Scientist: My nanobody covers a patch of strands and neighbouring loops on a cupin type-2 domain-containing protein.

The target is: MPSYSYQTRTDFGNSPFTVNISDAAKQNQYYRTALWTGEHLQVTLMSINVGDDIGLEIHPDTDQFLRIEQGQGLVQMGSNPNHLHFESGVSADSAIMVPANTWHNVINTGLVPLKLYSIYAPPHHPFGTVQPTKADAMET

The starting nanobody, numbered sequentially along its chain, is: QVQLQESGGGLVQAGGSLRLSCAVSGITASIAINYWYRQAPGKQRELVAIILSDGSTNYADSAKGRFTISRDNTKNTVYLQMDNLKPEDTAVYYCNAFKNGKKYWGQGTQVTVSS

The predicted pose of the binder on its target:
Amino acid sequence: MPSYSYQTRTDFGNSPFTVNISDAAKQNQYYRTALWTGEHLQVTLMSINVGDDIGLEIHPDTDQFLRIEQGQGLVQMGSNPNHLHFESGVSADSAIMVPANTWHNVINTGLVPLKLYSIYAPPHHPFGTVQPTKADAMET
Amino acid sequence: QVQLQESGGGLVQAGGSLRLSCAVSGITASIAINYWYRQAPGKQRELVAIILSDGSTNYADSAKGRFTISRDNTKNTVYLQMDNLKPEDTAVYYCNAFKNGKKYWGQGTQVTVSS
Repeated sequence: MPSYSYQTRTDFGNSPFTVNISDAAKQNQYYRTALWTGEHLQVTLMSINVGDDIGLEIHPDTDQFLRIEQGQGLVQMGSNPNHLHFESGVSADSAIMVPANTWHNVINTGLVPLKLYSIYAPPHHPFGTVQPTKADAMET
Repeated sequence: QVQLQESGGGLVQAGGSLRLSCAVSGITASIAINYWYRQAPGKQRELVAIILSDGSTNYADSAKGRFTISRDNTKNTVYLQMDNLKPEDTAVYYCNAFKNGKKYWGQGTQVTVSS
């Protein structure tokens, strides 16, 4: 008999929900996991490997909040994807506010995985998004 | 066109020193994040040292106190000074630059530390 595979729900959106989000972010092993997708905001967890980054992105109509729970990083933002004029070092407890229509990236500049959560307003990723690796995210 | 070229590898006895160089062309190294990685036979590539655009540095535990990353902006060159080398430091060393959301890799230089 092959062993039964258990599929665990990872997005708890559109229902009342509480979580220790720092613990959830630190325990998350995936590049991105949608944790709670609602009508007006979305919470995701991210883990960024040593030597890697979230990836240069722009969200025309979405503000984004990120909070670092573990590790060291560098945030870059700007209006020009070839010259991101805003740079700031970030570490545990740092918050990052990315206005809509702003090029941005978060780079892991430390020696441990960078653990964070992000809030999109309005939601940006599909309900229930799970991207085990950065490559999985770049394929869509 | 961005190119990174490592040099300065070779054979050295344990306890010795080497200085690796990474000549950078096509971008200004001082406005990038520059890395040294290494890969030993049969192992995954691992990060050794980082130098940020502002000159601040981070090191892997295996490198702290023995290796120093630096940059010479007039030569557009990134260095890894490796002191008190051990046989466990034997690997191909790669420089890497991160700029504008892209990573650029060199071809690697072999470092062999004999006992």

What is that surface like?

Colleague: The target's strands present Leu74 and Ile107, while its loops carry the acidic Asp52 and Asp53, the polar Asn82 and Thr109, and the hydrophobic Val50 and Leu111. All structures and binding changes here come from computer prediction, not from lab measurement.

Scientist: Each mutation goes into the nanobody's parent sequence, meaning the best design so far. Is Lys103 to Arg, in CDR3, likely to gain or lose affinity?

Colleague: It is predicted to gain a great deal. Lysine hydrogen-bonds to the backbone of the target's Gly51 and forms a salt bridge with Asp52. Arginine keeps that hydrogen bond, rests against Asp52 and bridges to Asp53 instead. Its broad, charged tip probably fits this acidic loop better. This becomes the parent sequence.

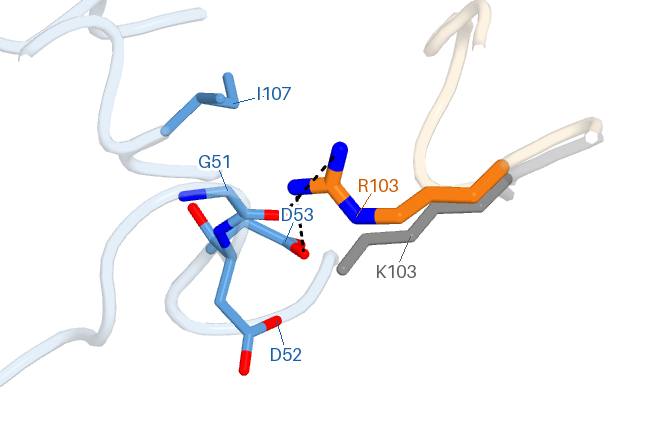
Lys103 to Arg near the target's Gly51, Asp52 and Asp53, with the old side chain gray, the new one orange and target residues blue. Dashes in these pictures mark polar contacts in a single prediction; some don't hold up in repeat predictions, and the text doesn't count them.

Scientist: Would ordering Leu52 to Tyr, in CDR2, give me a better binder?

Colleague: No, the prediction is a far worse one. Leucine lies against the target's Thr109, and with tyrosine no reliable binding arrangement emerges. The ring may be too bulky there.

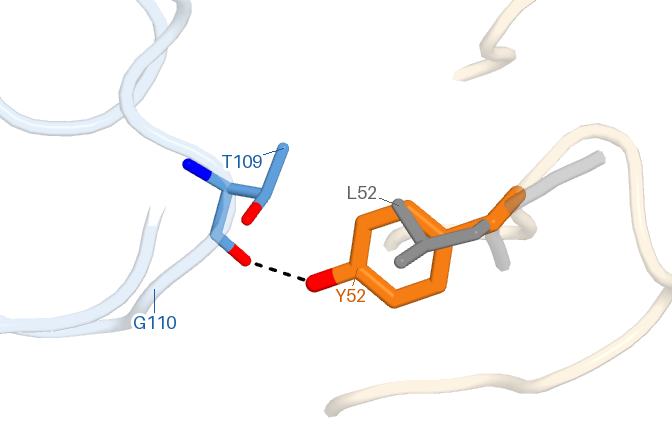
Leu52 to Tyr beside the target's Thr109 and Gly110.

Scientist: Is Ser53 to Gly in CDR2, together with Phe98 to Tyr in CDR3, worse at binding than the parent sequence?

Colleague: No, it is predicted to be better. Glycine gives up serine's hydrogen bond to the target's Glu87. Phenylalanine sits against the target's Asp53 and Ile107; tyrosine keeps the Ile107 contact and hydrogen-bonds to Asn105. That new bond could explain the gain, but neither mutation is tested alone. Both join the parent sequence.

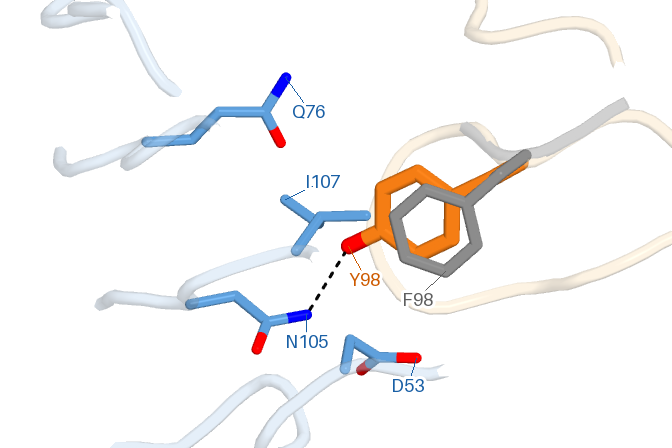
Phe98 to Tyr among the target's Asp53, Gln76, Asn105 and Ile107.

Scientist: How would you categorise Thr28 to Asp, in CDR1?

Colleague: As roughly affinity-neutral in the prediction. Neither side chain makes lasting contact with the target, so the added charge probably has little to act on. Thr28 stays.

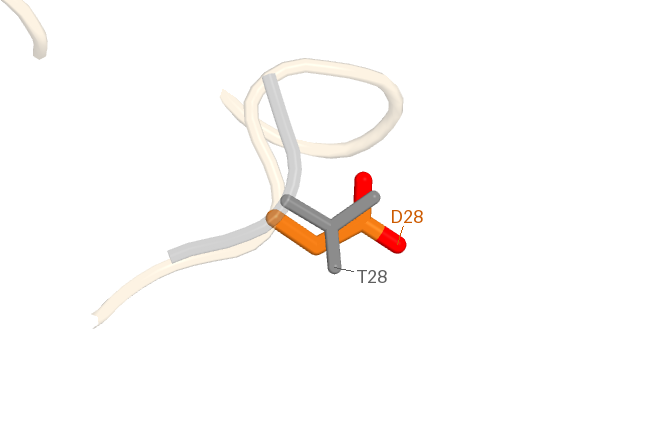
Thr28 to Asp, with no target residue close enough to draw.

Scientist: Should Tyr98 to Gly gain or lose affinity?

Colleague: It is expected to lose a lot. Glycine has neither the ring that covers the target's Ile107 nor the hydroxyl to reach Asn105, and the modelled complex becomes uncertain.

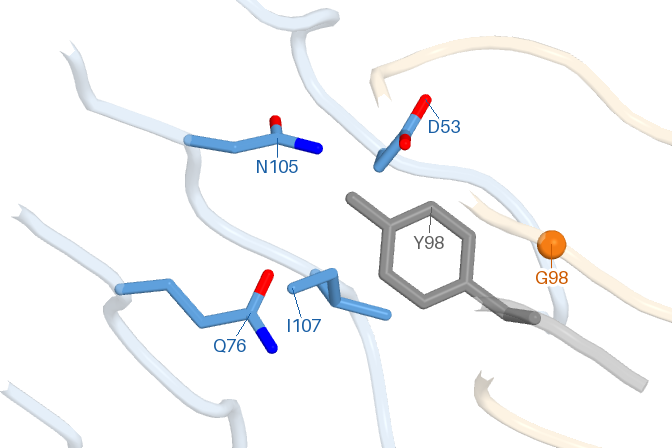
Tyr98 to Gly near the target's Asn105 and Ile107.

Scientist: Would I get a better binder with Ile33 to Tyr, in CDR1?

Colleague: No, a much poorer one is predicted. Isoleucine nestles against the target's hydrophobic Leu74 and Ile107. With tyrosine the nanobody has no convincing placement, perhaps because a long, polar-tipped ring fits that patch badly.

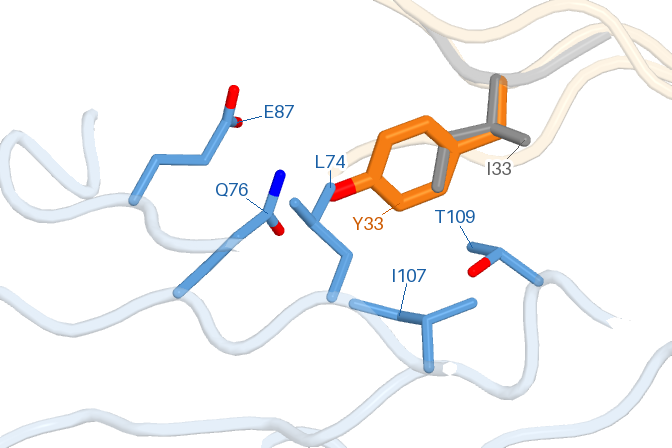
Ile33 to Tyr, laid onto the earlier design's pose, near the target's Leu74 and Ile107.

Scientist: Does Asn58 to Gly in CDR2, with Gly101 to Gln in CDR3, bind worse than the parent sequence?

Colleague: Yes, far worse by prediction. In the parent sequence, Asn58 hydrogen-bonds to the target's Gln72 and the backbone of Thr109, while Gly101 only grazes Leu56. The variant has no dependable pose. Losing the asparagine's bonds is a plausible cause, though this design can't separate the mutations.

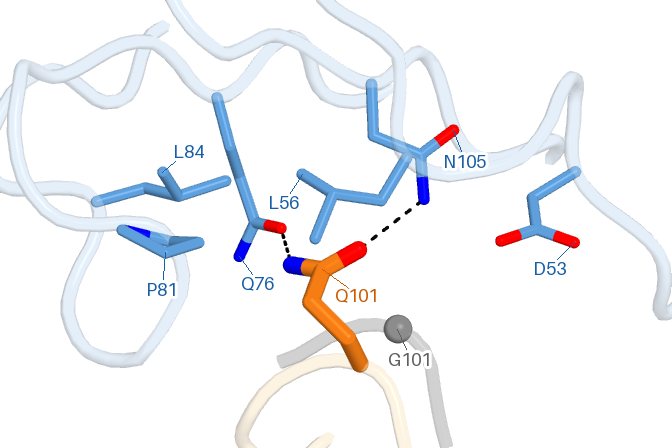
Gly101 to Gln near the target's Asp53, Leu56 and Asn105.

Scientist: Is Arg103 to His affinity-enhancing, reducing or neutral?

Colleague: Strongly reducing, as modelled. Histidine retains the hydrogen bond to the target's Gly51 backbone but loses the packing on Asp52 and the salt bridge to Asp53. The nanobody's Tyr98 picks up a hydrogen bond to Asp53, apparently too little to compensate. Histidine is shorter and mostly uncharged, which probably suits this loop poorly.

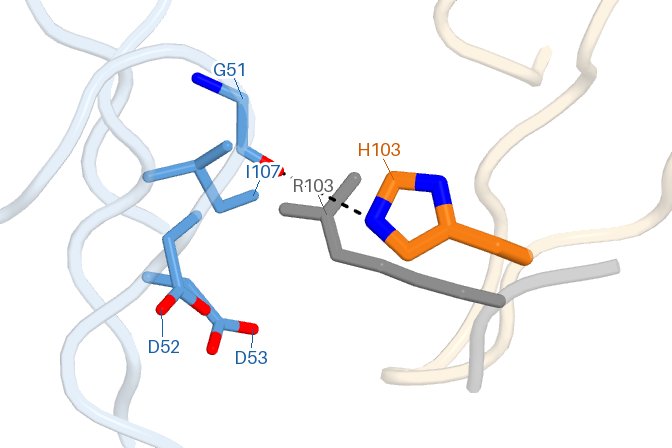
Arg103 to His beside the target's Gly51, Asp52 and Asp53.

Scientist: Which way is affinity likely to go with Leu52 to His?

Colleague: Sharply down, the prediction says. Leucine's contact with the target's Thr109 gives way to an unsettled complex. Histidine is smaller than tyrosine, so the trouble with both may be a flat, polar ring replacing a branched hydrocarbon.

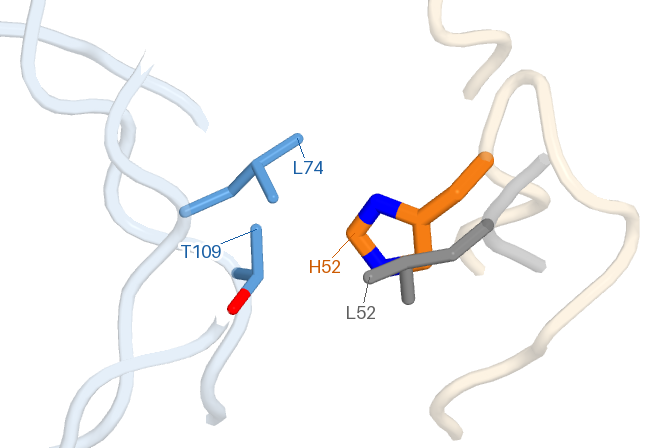
Leu52 to His near the target's Leu74 and Thr109.

Scientist: Would ordering Ile33 to Trp improve on what I have?

Colleague: No, it is expected to bind far worse, and no trustworthy pose appears. Tryptophan is hydrophobic, but probably too large for isoleucine's place against the target's Leu74 and Ile107.

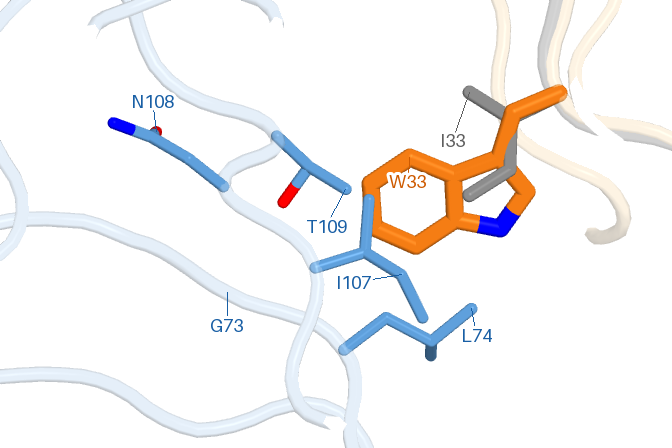
Ile33 to Trp, laid onto the earlier design's pose, near the target's Leu74, Ile107 and Thr109.

Scientist: Is Tyr98 to Ser a weaker binder than the parent sequence?

Colleague: Yes, much weaker in the prediction, with the docking left in doubt. Serine has a hydroxyl but is probably too short to reach the target's Asn105 or cover Ile107. Like glycine, it suggests that the ring matters.

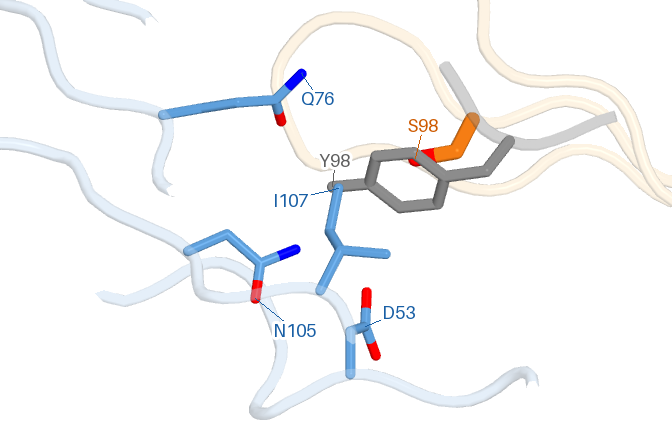
Tyr98 to Ser near the target's Asn105 and Ile107.

Scientist: What category does Ile33 to Val fall into?

Colleague: Predicted affinity-reducing, by a wide margin. Valine is just one carbon smaller, yet the pose is no longer reliable. Since larger residues also fare badly, the target's Leu74 and Ile107 seem to need a close match in shape, though the contacts don't fully explain so large a drop.

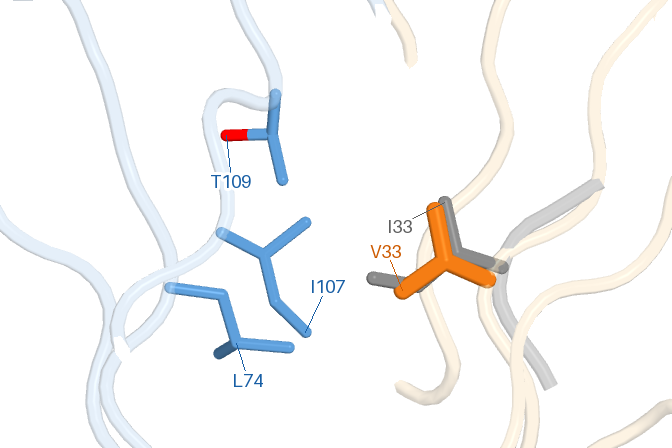
Ile33 to Val beside the target's Leu74, Ile107 and Thr109.

Scientist: Is Gly101 to Asn likely to gain or lose affinity?

Colleague: Likely neither; predicted affinity holds. Where glycine only brushes the target's Leu56, asparagine leans on it and hydrogen-bonds to its backbone. The contacts don't explain why this brings no gain. Gly101 stays.

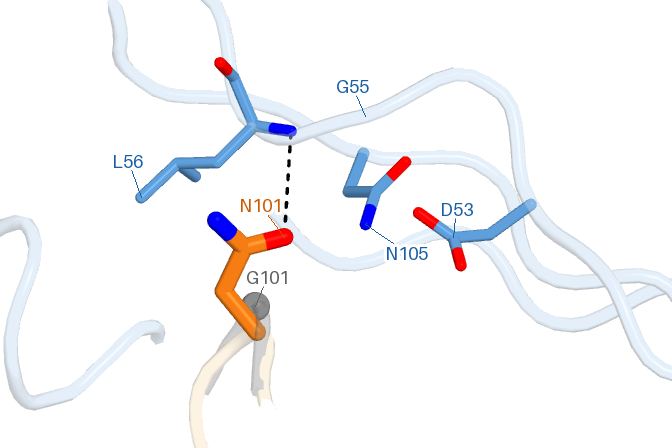
Gly101 to Asn near the target's Gly55 and Leu56.

Scientist: Would Asn58 to Tyr with Arg103 to Val give me a better binder?

Colleague: No, the computed result is far worse, without a credible pose. The design removes both the amide that bonds to the target's Gln72 and Thr109 and the charge that pairs with Asp53. Either loss could be responsible.

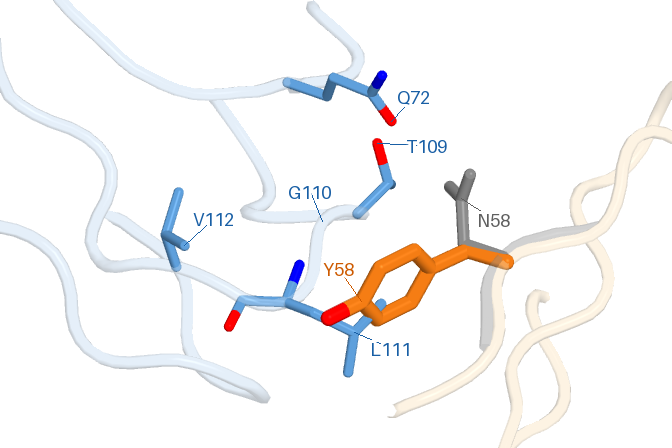
Asn58 to Tyr, laid onto the earlier design's pose, near the target's Gln72, Thr109 and Leu111.

Scientist: Does Asn58 to Leu bind worse than the parent sequence?

Colleague: Yes, it is predicted to be much worse, and its placement is uncertain. Leucine is close to asparagine in size, but its side chain cannot hydrogen-bond to the target's Gln72 or Thr109. This mutation isolates the position, suggesting that the amide matters and that its loss may also hurt the glycine and tyrosine designs.

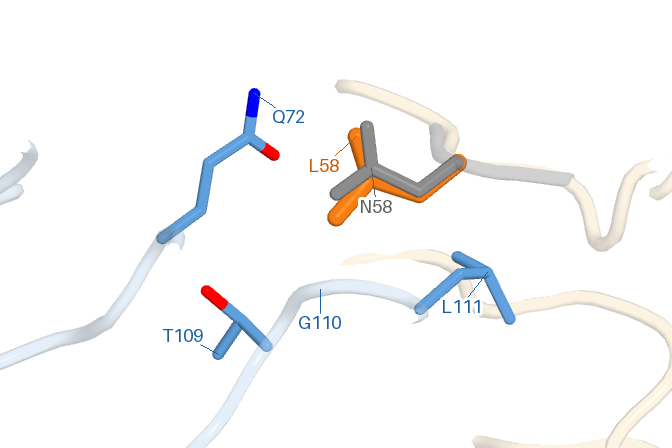
Asn58 to Leu, laid onto the earlier design's pose, near the target's Gln72 and Thr109.

Scientist: How would you classify Tyr35 to Ser in CDR1, with Asn100 to Ser in CDR3?

Colleague: As heavily affinity-reducing in the prediction. Tyr35 lightly touches the target's Gly51, Ile107 and Asn108, while Asn100 rests on Asn82 and hydrogen-bonds to its backbone. With both shortened, no clear binding mode remains, and the effect can't be assigned to either alone.

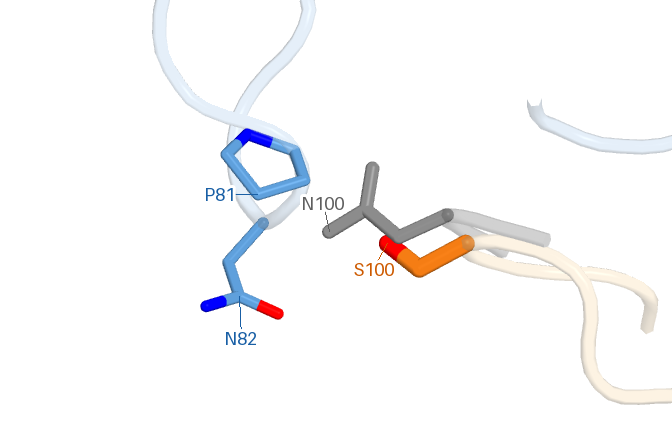
Asn100 to Ser near the target's Pro81 and Asn82.

Scientist: Which design is best overall?

Colleague: The one carrying Ser53 to Gly, Phe98 to Tyr and Lys103 to Arg. It is predicted to bind far better than the start, with a confidently modelled interface.

Its sequence is: QVQLQESGGGLVQAGGSLRLSCAVSGITASIAINYWYRQAPGKQRELVAIILGDGSTNYADSAKGRFTISRDNTKNTVYLQMDNLKPEDTAVYYCNAYKNGKRYWGQGTQVTVSS

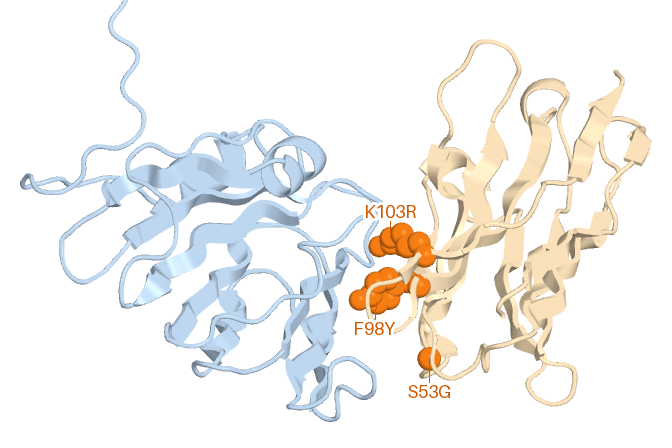
The final complex, with the target pale blue, the nanobody pale orange and side chains that differ from the start as orange spheres.

Scientist: So what does this target want from a binder?

Colleague: The predictions favor a long, positive side chain at nanobody position 103, with arginine the best tried, against the target's Gly51, Asp52 and Asp53. They favor isoleucine at 33 against Leu74 and Ile107, leucine at 52 against Thr109, and an aromatic ring at 98, where tyrosine covers Ile107 and reaches Asn105. At 58 they favor asparagine, bonding to Gln72 and Thr109.

The nanobody's Leu47, on the target's Val50 and Leu111, and its Ile50, on Thr109 and Gly110, add hydrophobic contact but are never varied. Its Tyr35 and Asn100 change only together, so keeping both is prudent. Aspartate at 28 and asparagine at 101 appear tolerated, without benefit. The predictions argue against rings at 33 or 52, shrinking 33 or 98, and giving up the amide at 58 or the charge at 103.